# Side-chain swaps in a minibinder against an isochorismatase-like protein

The site on this isochorismatase-like domain-containing protein from Nostocaceae posed a mixed chemical problem: nonpolar side chains lay among charged glutamates and loops with exposed backbone. A binder had to cover the former while accommodating the polar groups. All structures were modeled, so every binding effect reported here is a prediction, not a measurement.

Target sequence: MSEILLVVDMQNGFMPNKCRHIIPTVIKLIERFLEAGKLVEFTKFINTADSNYVKLIHWSSLIREPETSIIDELQPYIHNIFDKPYYSAFTENFSSFILINQISKIYLCGVETDSCIFKTAIDSFERGIEPVIIEDACFSAGGQQAHDAGIFLLKRNIGKNQIQMSNQILENIS

Starting minibinder, 63 residues: MSELQRLIENFDTSDSRRRALIYLWQLRKAGHGITKDQIEALNLAMNRGDRAEVERLAAEIDR

Backbone model:
Amino acid sequence: MSEILLVVDMQNGFMPNKCRHIIPTVIKLIERFLEAGKLVEFTKFINTADSNYVKLIHWSSLIREPETSIIDELQPYIHNIFDKPYYSAFTENFSSFILINQISKIYLCGVETDSCIFKTAIDSFERGIEPVIIEDACFSAGGQQAHDAGIFLLKRNIGKNQIQMSNQILENIS
Amino acid sequence: MSELQRLIENFDTSDSRRRALIYLWQLRKAGHGITKDQIEALNLAMNRGDRAEVERLAAEIDR
């Protein structure tokens, strides 16, 4: 049974200054997973002009490069990107990848704790795949309050033991 | 043919690039003198399809 680190949506249009503090921790996690022979994969959110994000939330970012590009700091680690047009990482392509590789546990880092991370974690849980949230490697452009709300709901919905700190992960991955 | 040479022989797929990247990071962990800069350069060359640079960097790593 395989484990994966999923680096969610760390794109130019999602990474304002308040989110950038997670970058060193995410890089440490990526490097440790690679050293342990573990899978590291990346997602990219791609918005469109006719989406509900534009129509209902009035948010028109992340339609084109350079906003959609994953931040430069992560480019050295990327070999593949799973594009998605919505919050969850569980597109047809990603779901097929999970099945083929027999993934039983997904470690989640990146943005946003209260949206893409949250929805991906819930979908993983409902598919019988253990989601683990690396709390100090996640954040939200909505700020600390949005991040804390996301963590609170995740603890209720996927279990408190699924919310972990990066130092626990770094010590145990081998 | 070394394992690295085998892994980069066909780097057209994400699966082959993933395996090469993991291999390089594991070699570095094991103390084989591979630098982060070498891994980064090789991975970026693979991503842009630069076969000549991939082969040059892999040969440098294999020395």

The binder met target helix residues Glu31, Leu34, Glu35, Pro76 and Tyr77, and the adjoining loops, through its second and third helices. All swaps were in the binder. Each candidate was compared with the parent sequence, the best design up to that point.

(1) With p.Ile22Tyr applied, predicted binding was reduced. Binder Ile22 had rested on target Gly37, whereas tyrosine reached Leu34 and Leu39 and hydrogen-bonded to the backbone of Lys38 and Val40. However, binder Arg18 lost its salt bridge to target Glu41, and binder Leu21 and Gln26 lost packing. The larger ring may have displaced its neighbors.

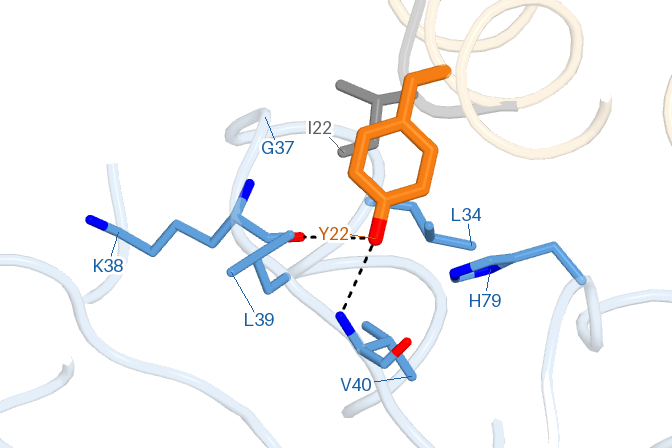
The p.Ile22Tyr swap near target Leu34, Gly37 and Leu39, with the old side chain gray, the new one orange and target residues blue. Dashes in these pictures mark polar contacts in a single prediction; a bond that most other predictions lack is treated as absent in the text.

(2) The candidate p.Arg17Glu/p.Leu21Arg/p.Trp25His was classified as strongly affinity-reducing in the prediction. No reliable bound arrangement emerged. In the parent, binder Arg17 had hydrogen-bonded to the target His79 backbone, while Leu21 and Trp25 covered target Leu34 and Tyr77. More polar side chains plausibly suited that patch poorly, but the three effects were inseparable.

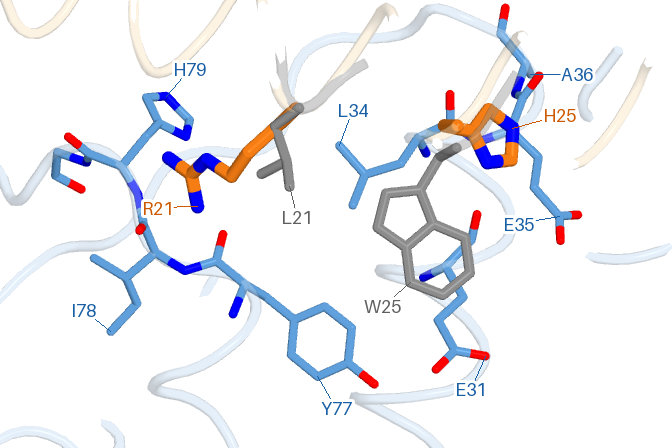
The p.Leu21Arg/p.Trp25His swaps, overlaid on the parent's pose near target Leu34, Glu35 and Tyr77.

(3) The p.Leu21Ile/p.Lys29Arg/p.Lys36Asp candidate was expected to bind far more weakly than the parent sequence. Its position on the target was unresolved. Binder Lys36 had formed a salt bridge with target Glu31, which aspartate might repel. The other swaps altered side chains lying against target Leu34, Tyr77 and Glu35, and could also have contributed.

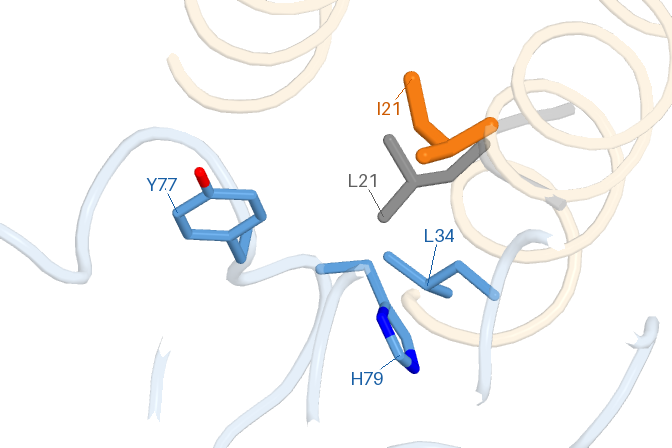
The p.Leu21Ile swap, overlaid on the parent's pose beside target Leu34, Tyr77 and His79.

(4) With p.Arg17Ala/p.Lys29Gln/p.Asn43Val in place, modeled binding was much weaker. Binder Gln29 still met target Glu35, but Ala17 only grazed His79, and Val43 leaned on Pro76 where asparagine had hydrogen-bonded to the Pro76 and Ile78 backbone. Neither alanine nor valine has a side-chain donor, so unsatisfied backbone groups were a likely cost.

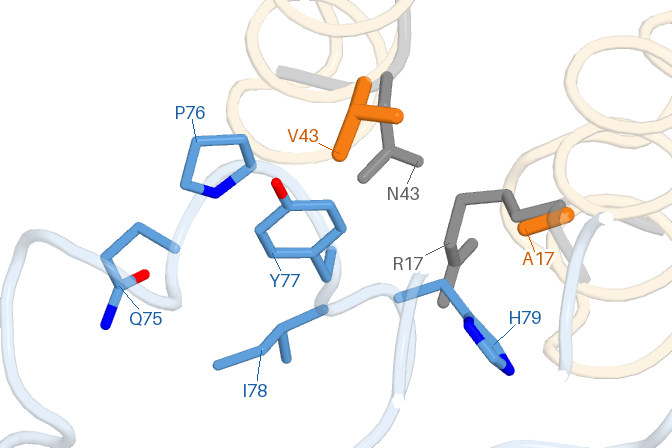
The p.Arg17Ala/p.Asn43Val swaps along target Pro76, Ile78 and His79.

(5) With p.Glu40Asp applied, predicted binding was enhanced. The shorter acid on the third helix kept its contact with target Pro76, and binder Lys36 gained a hydrogen bond to target Tyr77. The benefit may therefore have been indirect. This candidate became the parent sequence.

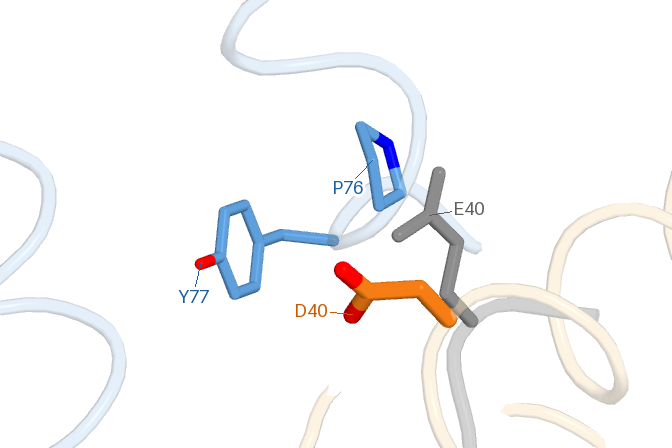
The p.Glu40Asp swap beside target Pro76 and Tyr77.

(6) The computed classification of p.Trp25Phe was strongly affinity-reducing. Phenylalanine touched the same target residues, Glu31, Leu34, Glu35 and Tyr77, and binder Lys36 added packing against Tyr77. The contacts thus did not explain the loss, although tryptophan's larger ring system may have covered the patch more fully.

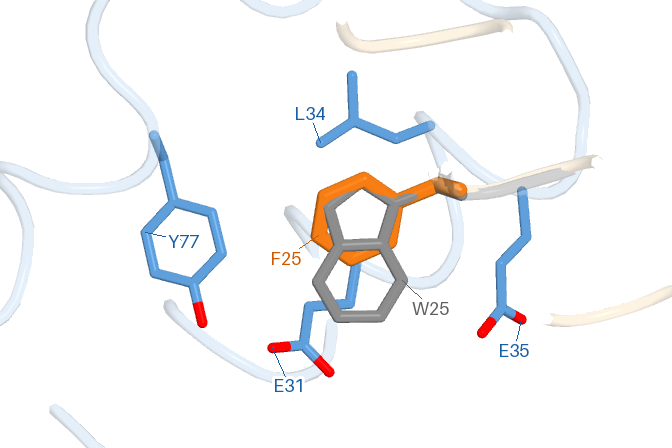
The p.Trp25Phe swap among target Glu31, Leu34, Glu35 and Tyr77.

(7) Against the parent sequence, p.Arg18Gln/p.Ala20Val/p.Trp25Phe was predicted to bind more weakly. Binder Gln18 retained arginine's packing on target Leu39 and His79 and added hydrogen bonds to Glu41, His79 and the Val40 backbone. Binder Arg28 gained a salt bridge to target Glu31, while position 20 remained uninvolved. These gains may have partly offset the smaller ring at position 25.

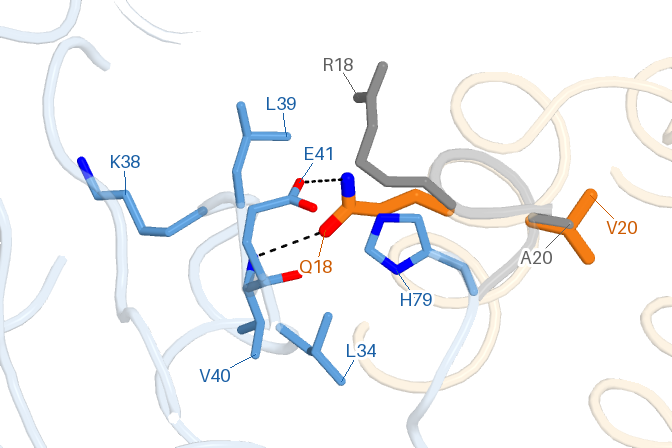
The p.Arg18Gln/p.Ala20Val swaps, with target Leu39, Val40, Glu41 and His79.

(8) With p.Arg18Gln/p.Asp40Phe/p.Val54Ala in place, modeled binding was about the same. Binder Gln18 hydrogen-bonded to target Glu41 and His79, and Phe40 extended its position's contact from Pro76 to Tyr77. Binder Leu21 and Lys36 lost their interactions with that tyrosine, so gains and losses possibly canceled. Position 54, on the fourth helix, lay outside the interface. The parent was retained.

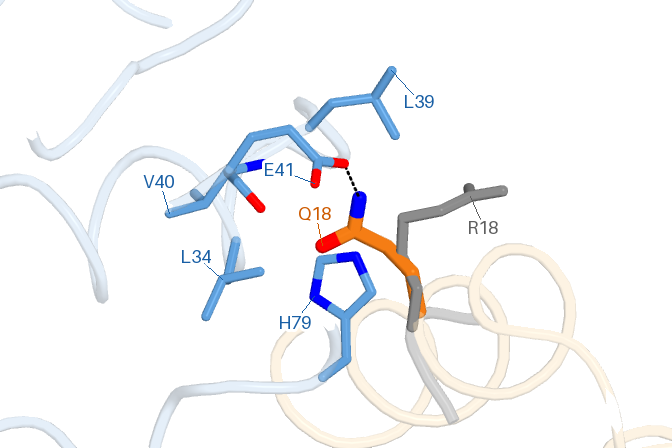
The p.Arg18Gln swap near target Leu39, Glu41 and His79.

(9) With p.Arg18Gln/p.Trp25Phe/p.Lys29Ala applied, binding was expected to fall. Binder Gln18 again formed hydrogen bonds, and Ala29 preserved contact with target Glu35. As in candidate 7, the loss was milder than with p.Trp25Phe alone, suggesting incomplete compensation by the accompanying swaps.

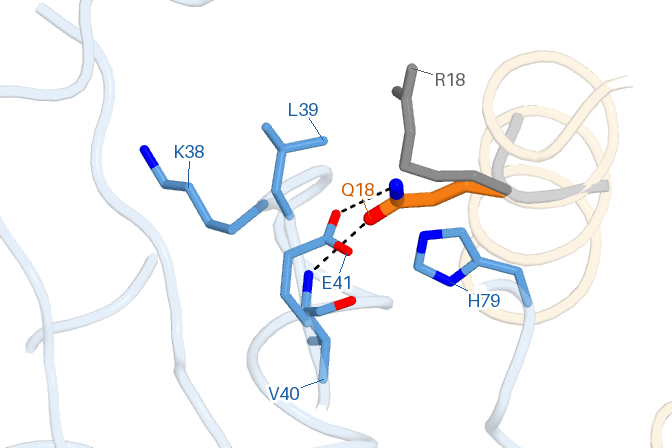
The p.Arg18Gln swap beside target Val40, Glu41 and His79.

(10) The p.Leu21Arg candidate was classified as strongly affinity-reducing in the model. Arginine kept leucine's contacts with target Leu34 and Tyr77, reached His79 and hydrogen-bonded to the Pro76 and Ile78 backbone. Binder Asn43 lost its own bond to Ile78. The arginine may have competed with Asn43 while burying a charge beside nonpolar groups.

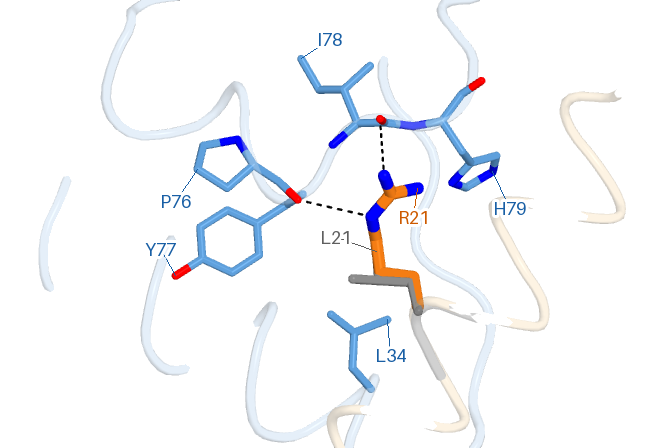
The p.Leu21Arg swap among target Leu34, Pro76, Tyr77 and Ile78.

(11) Relative to the parent sequence, p.Arg18Ser/p.Lys29Ala/p.Asp40Phe was predicted to bind more tightly. Binder Ser18 touched only His79, giving up target Leu39, which binder Ile22 now contacted. Ala29 stayed against target Glu35, and Phe40 covered Pro76 and Tyr77 as binder Leu21 and Lys36 lost their hold on the latter. Candidate 8 had also carried Phe40 without a gain, so the benefit belonged to the combination. All three swaps were carried forward.

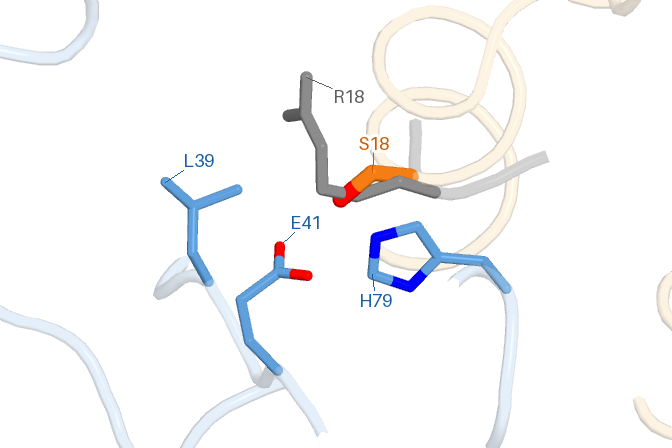
The p.Arg18Ser swap near target Leu39, Glu41 and His79.

(12) With p.Leu21Gln/p.Trp25Arg/p.Gln26Arg in place, computed binding was far weaker. The model gave no dependable placement. Binder Leu21 had by then made only marginal contact, but Trp25 still spanned target Glu31, Leu34, Glu35 and Tyr77, and Gln26 met Glu35 and Gly37. Positive charge near the glutamates apparently could not replace that packing.

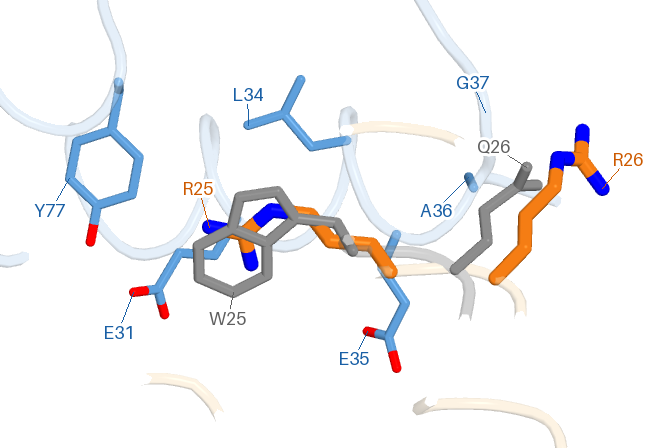
The p.Trp25Arg/p.Gln26Arg swaps, overlaid on the parent's pose near target Glu31, Leu34, Glu35 and Gly37.

(13) With p.Ser14Pro/p.Arg19Ala/p.Leu44Lys applied, predicted binding improved. Binder Pro14 lay against target Asn80, as serine had. Position 19 made no persistent contact, and Lys44 gave up leucine's faint contact with target Gln75. The contacts offered no clear explanation, though proline may have stiffened the start of the second helix. This candidate became the parent sequence.

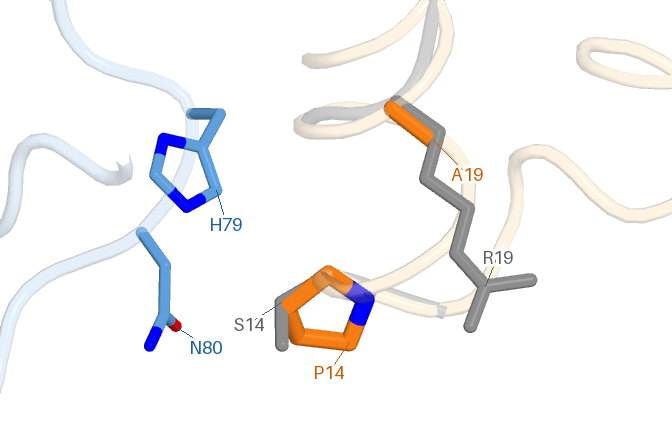
The p.Ser14Pro/p.Arg19Ala swaps, with target His79 and Asn80.

(14) The prediction classified p.His32Lys as essentially affinity-neutral. Neither side chain at this binder loop position engaged the target consistently, in keeping with the lack of effect. The swap was not kept.

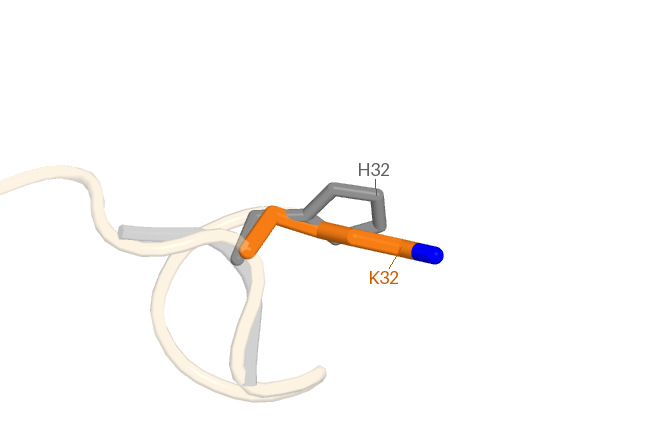
The p.His32Lys swap, with no target residue close enough to draw.

(15) The p.Pro14Arg/p.Ile22Lys/p.Phe40Leu candidate was expected to bind much more weakly than the parent sequence. Binder Arg14 and Leu40 kept their positions' partners, but Lys22 abandoned target Gly37 and Leu39. Binder Trp25 and Gln26 also lost packing, although Arg28 gained a salt bridge to target Glu35. The second helix may have loosened, but no swap was isolated.

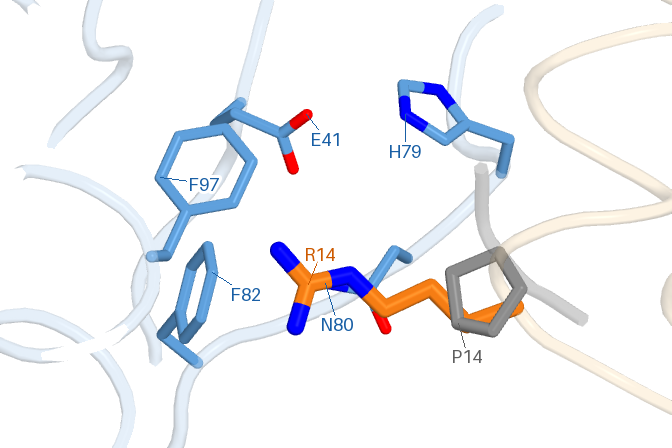
The p.Pro14Arg swap near target His79, Asn80 and Phe82.

(16) With p.Gln26His/p.Phe40Val/p.Asn43Gln in place, modeled binding was far weaker. The complex could not be positioned reliably. The swaps altered binder contacts with target Glu35 and Gly37, the Pro76 and Tyr77 rings, and the nearby backbone. Glutamine's extra length might have misplaced the amide at position 43.

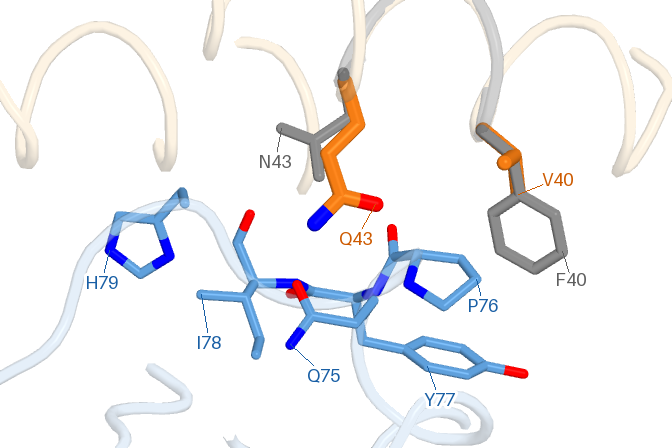
The p.Phe40Val/p.Asn43Gln swaps, overlaid on the parent's pose along target Pro76, Tyr77 and Ile78.

(17) With p.Phe40Val applied, predicted binding was greatly reduced. Valine touched target Pro76 but no longer reached Tyr77, and this swap alone could have accounted for candidate 16. Aspartate had served with similarly limited reach, but in an earlier background where binder Leu21 and Lys36 engaged Tyr77. The later parent may have depended more on the aromatic ring.

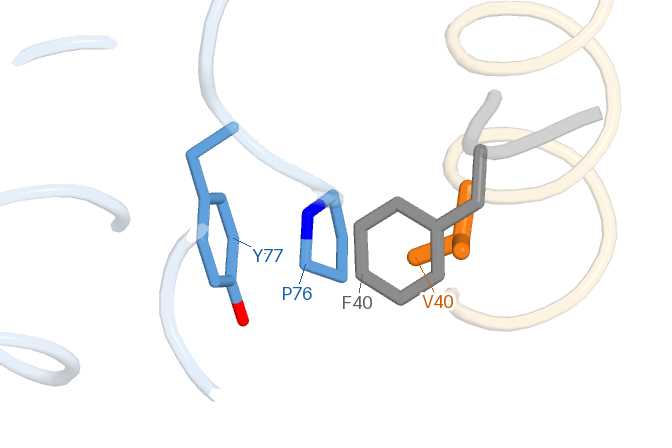
The p.Phe40Val swap beside target Pro76 and Tyr77.

The best design was candidate 13, which differed from the start by p.Ser14Pro/p.Arg18Ser/p.Arg19Ala/p.Lys29Ala/p.Glu40Phe/p.Leu44Lys. It was predicted to bind far better, with a confidently modeled interface.

Final sequence: MSELQRLIENFDTPDSRSAALIYLWQLRAAGHGITKDQIFALNKAMNRGDRAEVERLAAEIDR

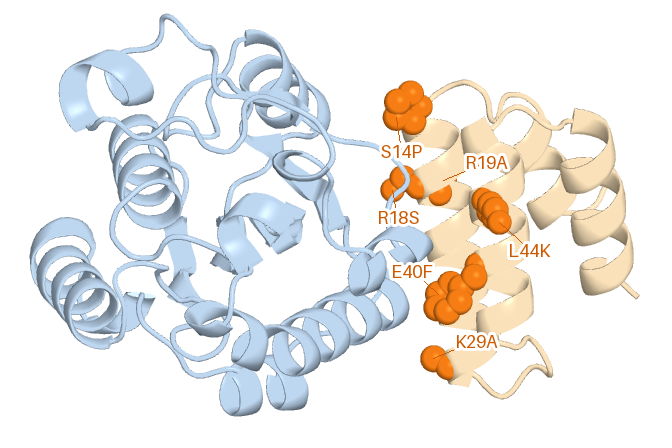
The final complex, with the target pale blue, the binder pale orange and side chains differing from the start as orange spheres.

The predictions favored aromatic coverage of the target's nonpolar patch: binder Trp25 over Leu34, Tyr77 and the flanking glutamates, and, in the final background, Phe40 over Pro76 and Tyr77. Binder Ile22 and Gln26 supplied packing around target Gly37. The favored design also kept donors at binder Arg17, Asn43 and Asn47 for the target backbone from Pro76 to His79, and a positive Lys36 opposite Glu31, although none was tested alone. Small residues sufficed at binder positions 18 and 29, and proline was accommodated at 14. The predictions disfavored phenylalanine at 25, valine at 40, arginine at 21 and tyrosine at 22, the last two despite new hydrogen bonds that came at the expense of existing contacts.